# Minibinder mutants against a Lactobacillaceae Fur family regulator

The target was a Fur family transcriptional regulator from Lactobacillaceae, possibly a single domain of it.

Target sequence: MNNHEIDLVINKLKSAGNKVTEPRKMIIEYMINHQTHPTVDMIHSDLNNLPLSTIYNTLELLVDMNIVIEIDSTNDEKTHYDYFGKPHYHVVCTNCGKITDADNFDFSKLPTAANEATDYHITGMGVEVYGLCPDCQKITNKKE

Starting minibinder: PKFTVLSMWFEGGRFWARVRINGRVYTVSAPEEAAREAQSEDPLYLYYRARPLARRLIRRLGL

Predicted starting complex, target first:
């Protein structure tokens, strides 16, 4: 449960002059607690009865504030959204377009290395890695 | 870069929009959402629905 991180995001929105309604809080909690790169349809389905307009305008606000990023690297023609408060790492299948987070990859050293390599104040990072998912590997391996 | 949403419509199971970016007009689309109620006449829904598509086009154009 990421209650303190959720509170930090809520405070950031309020400090910027935004109203944080209960539906917005639900969407923020969802984005922080789910590492599934959701589409709006997934958010709507999982957060039952929230209007699509509310989801879209909340995501717009979070994108504008660099709290969430939009991911275009899939083949499904849909926008996927990812919480930016953690370093993110996406593995994209070049054959079927499936996006996977590498649950067992320690990604944590990259922000430190980036800070050491530049004079910039680092505010976020994204890594996309391309390959073949296990199902697509079975197809490729059979051709050998 | 700034963009303007000019028009929005549903056709063929897809959401469509015309957007102006740097003086040039483009047509973008994506599959429509499954939820019917959220496809109502609400202009804010249509506007906010179109904006991610405009940003996607901007990224693909390298702007």
């Amino acid at each position: 449960m990421n209650n303190h991180e959720i509170d930090l995001v809520i405070n950031k929105l309020k400090s910027a002059g935004n109203k944080v309604t209960e539906p917005r809080k639900m969407i923020i909690e969802y984005m922080i607690n789910h590492q599934t790169h959701p589409t709006v349809d997934m958010i709507h389905s999982d957060l039952n009865n929230l209007p699509l307009s509310t989801i879209y305008n909340t995501l717009e606000l979070l994108v504008d504030m660099n709290i969430v990023i939009e991911i275009d690297s899939t083949n499904d023609e849909k926008t996927h959204y990812d919480y930016f408060g953690k370093p993110h790492y996406h593995v994209v299948c070049t054959n079927c377009g499936k996006i996977t987070d590498a649950d067992n990859f320690d990604f944590s050293k990259l922000p430190t290395a980036a800070n050491e390599a530049t004079d910039y104040h680092i505010t976020g990072m994204g890594v996309e890695v391309y390959g073949l998912c296990p199902d697509c590997q079975k197809i490729t391996n059979k051709k050998e | 870069p700034k963009f303007t949403v000019l028009s929005m419509w549903f056709e063929g199971g897809r959401f469509w929009a015309r957007v102006r970016i740097n003086g040039r007009v483009y047509t973008v689309s994506a599959p429509e959402e499954a939820a019917r109620e959220a496809q109502s006449e609400d202009p804010l829904y249509l506007y906010y629905r179109a904006r991610p598509l405009a940003r996607r086009l901007i990224r693909r154009l390298g702007l």

All structures here were computed rather than measured, so every effect on binding is a prediction.

## The binder's second helix

The first mutant changed binder Asp42 to Ser and Tyr48 to Gln. Asp42, in a loop, had grazed target Ser53, while Tyr48 on helix 2 had rested against target Tyr56, Asn57 and Glu60. With both introduced, the predicted verdict was a severe impairment of binding. The mutant could not be placed reliably on the target. Glutamine lacks the ring's broad face, which may have mattered, although the loop mutation could also have contributed.

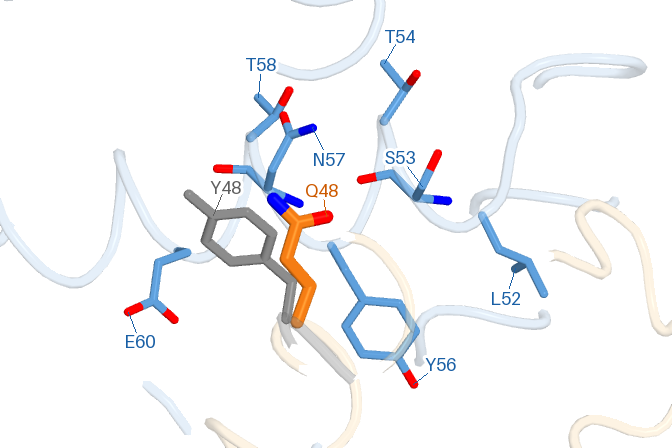
Tyr48 to Gln overlaid on the earlier design's pose near target Tyr56, Asn57 and Glu60, with the old side chain gray, the new one orange and target residues blue. Only one of the repeated predictions is pictured each time, with dashes for its possible hydrogen bonds; only those that persist from model to model count as bonds in the text.

The next mutant combined Glu33 to Gln with Tyr48 to Asp. From a binder loop, Glu33 had touched target Asp41, Leu52 and Tyr56, hydrogen bonding to the tyrosine beside which Tyr48 also lay. Binding was evaluated computationally, and the pair hurt it badly. No dependable complex emerged. Aspartate would put a negative charge near target Glu60, and neutral glutamine might accept the Tyr56 hydrogen bond less well.

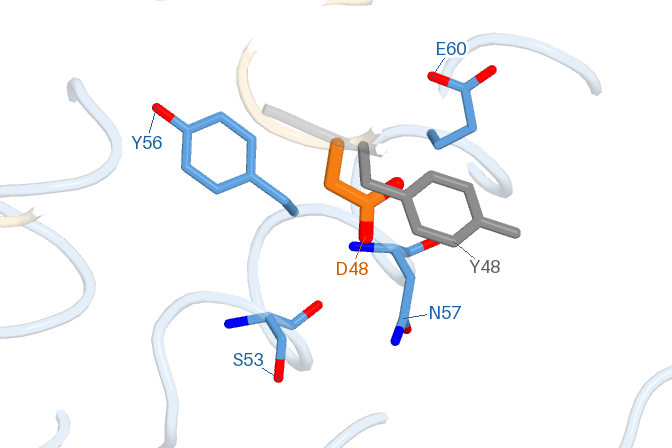
Tyr48 to Asp overlaid on the earlier pose, with target Ser53, Tyr56, Asn57 and Glu60.

Farther along helix 2 came Arg55 to Thr and Arg56 to Ala. Arg55 had formed salt bridges with target Glu60 and Glu70, and Arg56 had lain against target Asp72 while hydrogen bonding to the backbone of Glu77. This amounted to a large predicted loss for binding, and the binder's position became uncertain. Short, neutral side chains probably could neither reach this acidic surface nor balance its charge.

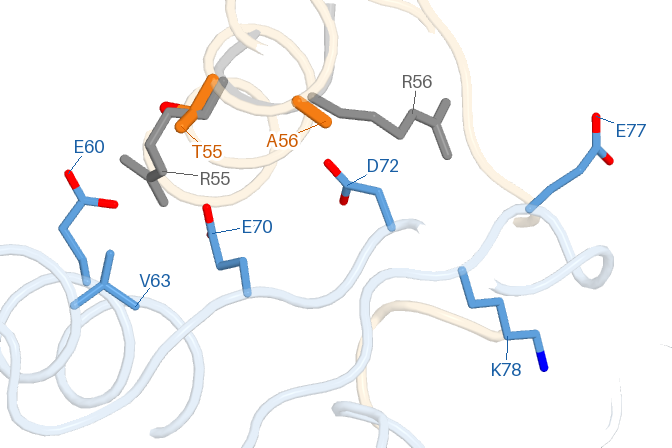
Arg55 to Thr and Arg56 to Ala overlaid on the earlier pose, near target Glu60, Glu70, Asp72 and Glu77.

Another mutant paired Tyr48 to Thr with Arg51 to Lys. Both binder residues had touched target Glu60, Arg51 through a salt bridge. Predicted affinity stood far below that of the running best, with no trustworthy binding arrangement. Lysine kept the charge, but threonine is small and its β-branching suits helices poorly. Every mutant so far that removed Tyr48 had fared badly, which suggested a role for the ring without isolating it.

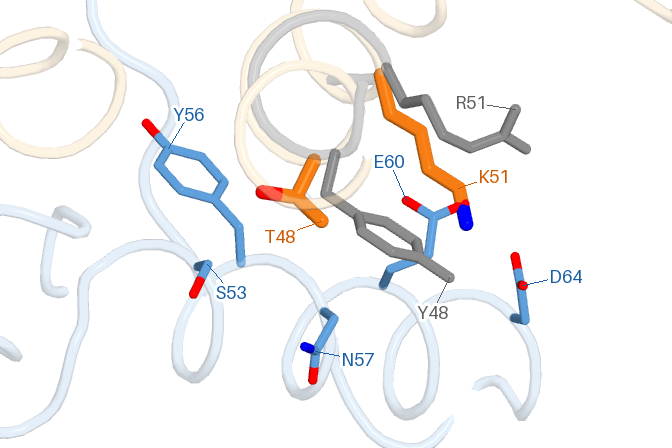
Tyr48 to Thr and Arg51 to Lys overlaid on the earlier pose, beside target Tyr56, Asn57, Glu60 and Asp64.

Binder Arg56 to Lys was tested with Leu57 to Ala. Arg56 had reached target Asp72 and Glu77, whereas Leu57 had made no lasting contact with the target. Together they pushed predicted binding sharply downward, and the docking was unresolved. Lysine lacks arginine's flat, hydrogen-bonding guanidinium group, and losing the leucine might also have loosened the binder's own fold.

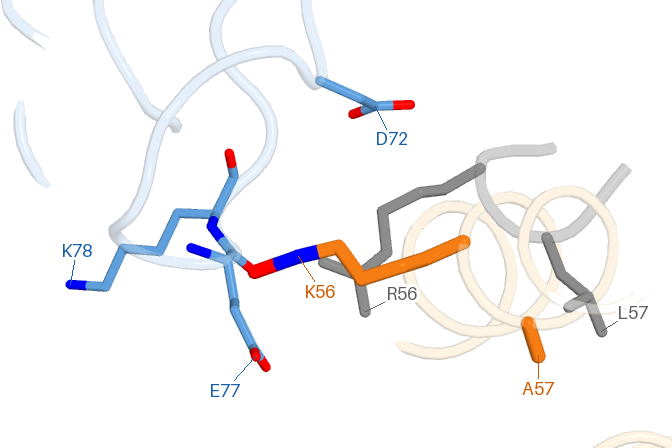
Arg56 to Lys and Leu57 to Ala, with target Asp72, Glu77 and Lys78.

Arg56 to Lys was then combined with Arg14 to Tyr. Arg14, on binder strand 2, had formed a salt bridge with target Glu77, whose backbone Arg56 also engaged. Modelled binding trailed that of the running best by a wide margin, again without a credible placement. Both links to Glu77 may have been disturbed. The recurrence of Lys56 hinted that positive charge alone was insufficient there.

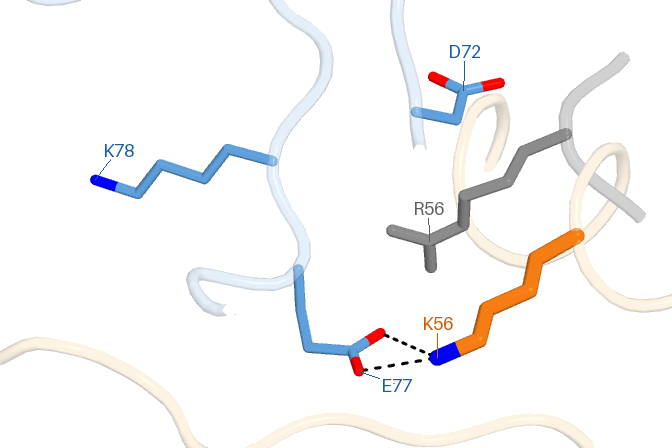
Arg56 to Lys beside target Asp72, Glu77 and Lys78.

Near the end of helix 2, the mutations were Arg55 to Gln and Arg59 to Ala. Arg55 had bridged to target Glu60 and Glu70, and Arg59 to Glu70 and Asp72. Once these were introduced, the computed verdict was a heavy impairment of binding. No convincing complex formed, plausibly because the clustered target carboxylates had lost their positive partners.

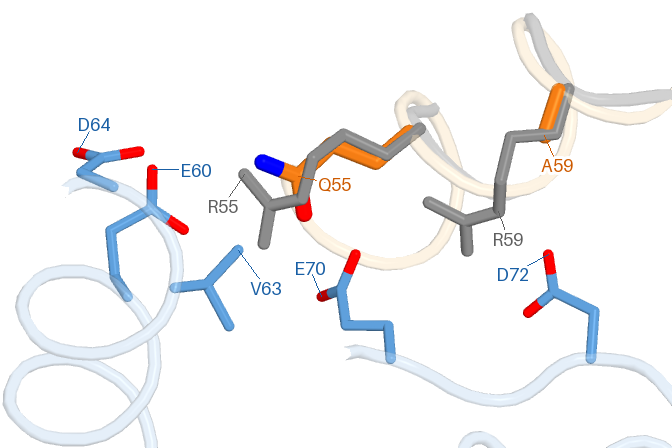
Arg55 to Gln and Arg59 to Ala overlaid on the earlier pose, facing target Glu60, Asp64, Glu70 and Asp72.

## Charged positions on strand 2 and the helices

One mutant changed Arg20 to Glu on binder strand 2 and Arg36 to Ala on helix 1. Neither arginine had held a persistent contact with the target. In the prediction the pair helped binding, so both mutations were carried forward in a new running best. Glu20 stayed clear of the target, and Ala36 only brushed target Leu52. These contacts did not explain the gain, though alanine may have steadied helix 1.

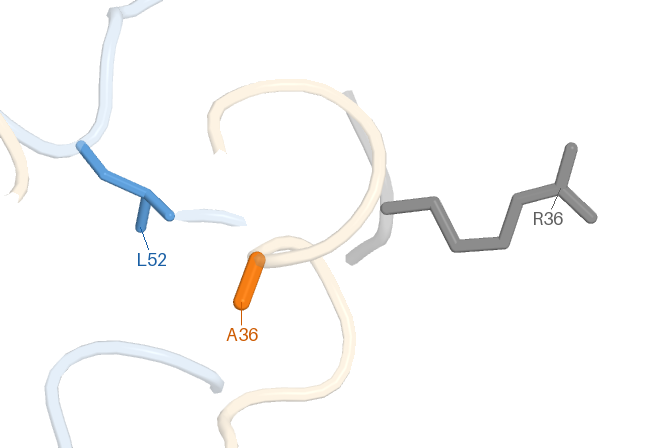
Arg36 to Ala near target Leu52, with the old binder overlaid on the new pose.

On that background came binder Arg55 to Lys and Arg56 to Gln. Arg55 had lain against target Glu60 and Glu70 with salt bridges to both, and Arg56 had touched Asp72. The result read as a predicted loss for binding. Lys55 bridged to Glu60 and Asp64 but left Glu70, Gln56 still touched Asp72, and binder Glu33 picked up target Leu52. Long polar side chains could evidently occupy these sites, but less positive charge facing an acidic surface probably carried a cost.

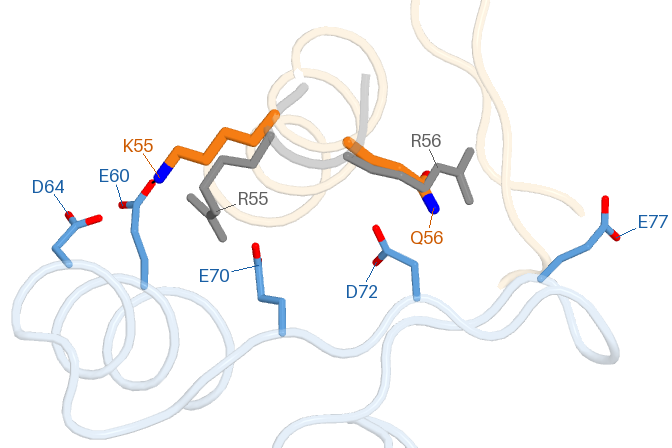
Arg55 to Lys and Arg56 to Gln among target Glu60, Asp64, Glu70, Asp72 and Glu77.

## Around target Asp41, Leu52 and Tyr56

In the binder loop before helix 1, the mutations were Glu33 to Ala and Ala34 to Asp. Glu33 had touched target Asp41 and hydrogen bonded to Tyr56, and the backbone of Ala34 had hydrogen bonded to Asp41. Computed affinity fell far below that of the running best. Ala33 barely reached Asp41, and Asp34 only skimmed target His44 and Leu52. Binder Ala35 lost His44 and Leu52, while binder Gln39 lost its hydrogen bond to the Leu52 backbone. Losing the Tyr56 link and placing a carboxylate near Asp41 may together have displaced this segment.

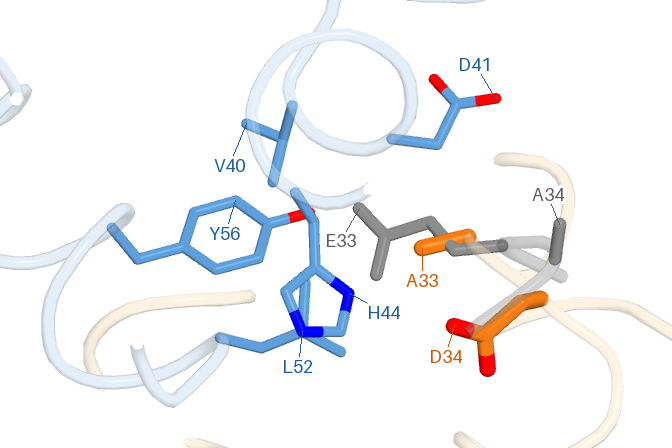
Glu33 to Ala and Ala34 to Asp, with target Asp41, His44, Leu52 and Tyr56.

Binder Ala34 to Arg was paired with Pro52 to Phe. Ala34 had supplied the backbone bond to target Asp41, and Pro52 in helix 2 had sat against target Tyr56. The combination drove expected binding steeply downward. Yet Arg34 kept the backbone bond, and Phe52 reached target Tyr56, Leu59, Glu60 and Tyr81. Binder Gln39 gained target His44 and Pro51, while Arg55 gained a bridge to Asp64 and stopped lying against Glu70. The added contacts did not account for the outcome, and either bulky side chain may have strained the fit.

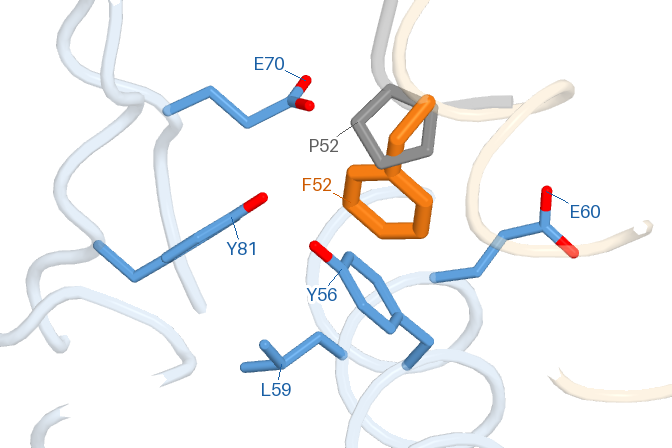
Pro52 to Phe among target Tyr56, Leu59, Glu60, Glu70 and Tyr81.

The following mutant changed binder Lys2 to Glu and Pro52 to Ala. Lys2 had no regular target contact, and Pro52 had touched target Tyr56. Its predicted binding surpassed that of the running best, and both mutations were carried forward alongside Glu20 and Ala36. Ala52 still touched Tyr56, and Glu2 stayed away from the target. Binder Gln39 gained Pro51, Arg55 bridged to Asp64, and Arg59 replaced Arg55 against Glu70, while Arg51 lay less closely against Glu60. Some of these shifts had also accompanied Phe52, so they were unlikely to explain the gain alone. Alanine may have relieved proline's strain on the helix without adding bulk, though its effect was not separated from that of Glu2.

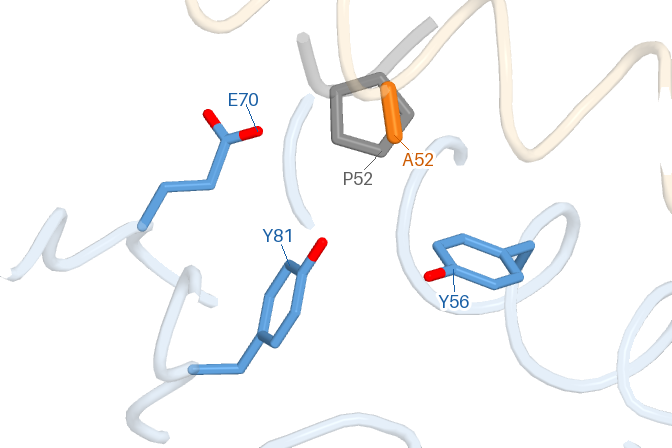
Pro52 to Ala, with target Tyr56, Glu70 and Tyr81.

Next came Tyr45 to Phe and Arg49 to Val in binder helix 2. Tyr45 had covered target Leu52, Ser53 and Tyr56, and Arg49 had both leaned on Tyr56 and hydrogen bonded to it. With these in place, the modelled verdict was a major impairment of binding. Phe45 kept Leu52 and Tyr56 but lost Ser53, which binder Tyr48 picked up, and Val49 hardly reached Tyr56. Binder Glu33 also lost Asp41 and Tyr56. The original side chains may have formed a polar network that held Glu33 against the target tyrosine.

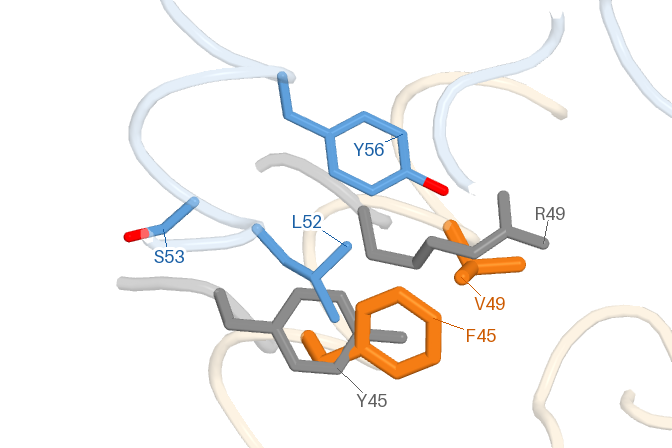
Tyr45 to Phe and Arg49 to Val beside target Leu52, Ser53 and Tyr56.

Binder Ala34 to Asn was tried with Tyr45 to Met. The former residues had provided the backbone bond to target Asp41 and the cover over Leu52, Ser53 and Tyr56, respectively. Evaluated in the model, the pair hurt binding greatly. Met45 touched the same target residues and binder Leu44 gained Ser53, but Asn34 only grazed Asp41. Binder Glu33 lost Tyr56, and Ala35 lost His44. Both replacements of Tyr45 had now coincided with Glu33 leaving Tyr56, suggesting that the hydroxyl helped organize this patch.

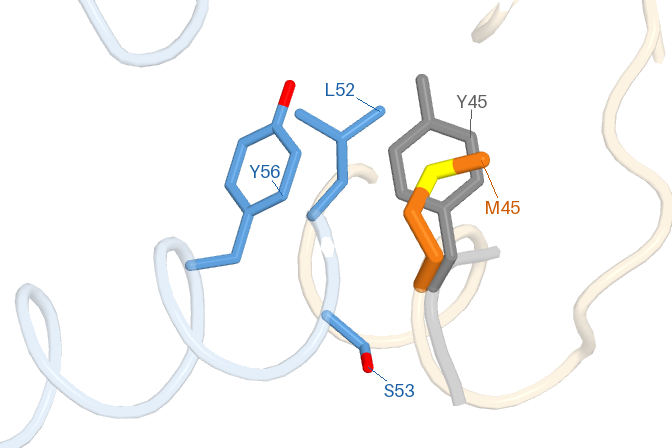
Tyr45 to Met against target Leu52, Ser53 and Tyr56.

## Contacts from target Asp41 to Glu77

A further mutant carried binder Arg14 to Gln and Glu33 to Phe. Arg14 had bridged to target Glu77, and Glu33 had touched Asp41 and hydrogen bonded to Tyr56. This came out as a predicted loss for binding. Gln14 made no stable target contact, and Phe33 retained only Asp41. Binder Ala34 lost its backbone bond, and Ala35 lost target His44 and Leu52. As with Ala33, the loop seemed to loosen without its glutamate, although the missing salt bridge could share the blame.

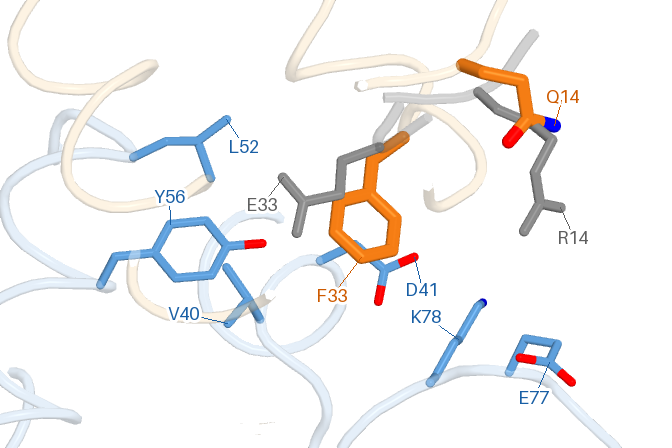
Glu33 to Phe and Arg14 to Gln, with target Asp41, Leu52, Tyr56 and Glu77.

Binder Gln39 to His was combined with Tyr48 to His. Gln39 on helix 1 had touched target Pro51 and Leu52 and hydrogen bonded to the Leu52 backbone, while Tyr48 had rested on Asn57 and Glu60. Predicted affinity stood below that of the running best. His39 preserved the glutamine's contacts, and His48 touched Tyr56 and Asn57 but not Glu60. Like the earlier replacements at position 48, histidine is shorter than tyrosine, so lost reach was a plausible cause.

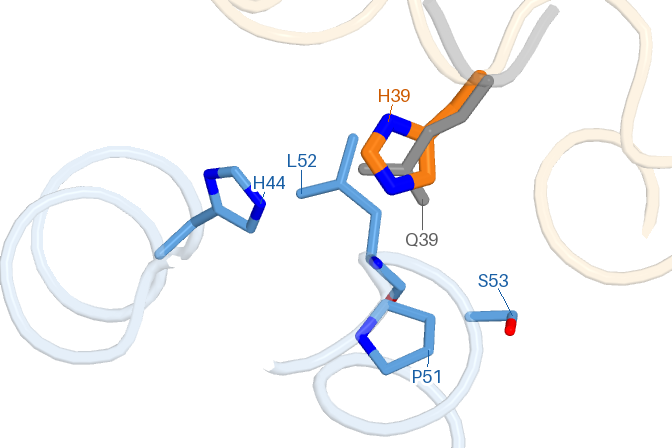
Gln39 to His beside target His44, Pro51, Leu52 and Ser53.

## What the target wants from a binder

The best design overall carried Lys2 to Glu, Arg20 to Glu, Arg36 to Ala and Pro52 to Ala. It was predicted to bind far better than the start, with a confidently modelled interface.

Final sequence: PEFTVLSMWFEGGRFWARVEINGRVYTVSAPEEAAAEAQSEDPLYLYYRARALARRLIRRLGL

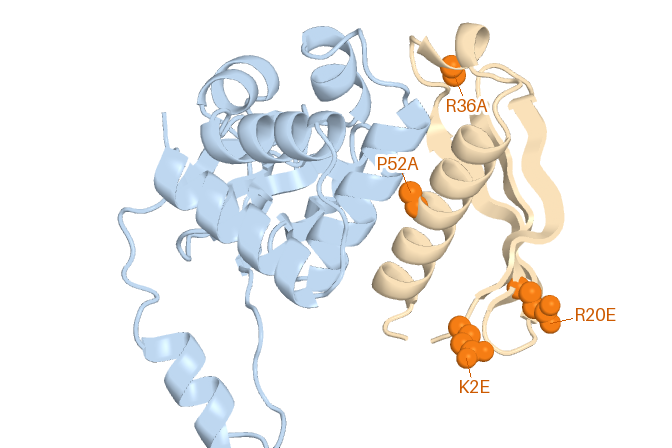
The final complex, with the target pale blue, the binder pale orange and side chains that differ from the start as orange spheres.

Because mutations came in pairs, preferences at single positions remained inferences. The predictions favored arginines at binder positions 51, 55, 56 and 59, facing target Glu60, Asp64, Glu70, Asp72 and Glu77, with Arg14 also bridging to Glu77. Mutants that replaced them fared worse, even with lysine.

Around target Tyr56, they favored binder Glu33 and Arg49 as hydrogen-bond partners, Tyr45 over Leu52 and Ser53, and Tyr48 reaching Asn57 and Glu60. Small residues suited binder positions 34 and 35 beside target Asp41, His44 and Leu52, and alanine suited position 52. Binder Gln39 and Asp42 added hydrogen bonds to the Leu52 backbone and Ser53.

The predictions argued against removing positive charge opposite the acidic patch, replacing binder Tyr45 or Tyr48, or adding bulk at positions 34 and 52. The gains came with the main polar contacts left in place, from mutants that put alanine in the helices and glutamate at positions away from the target.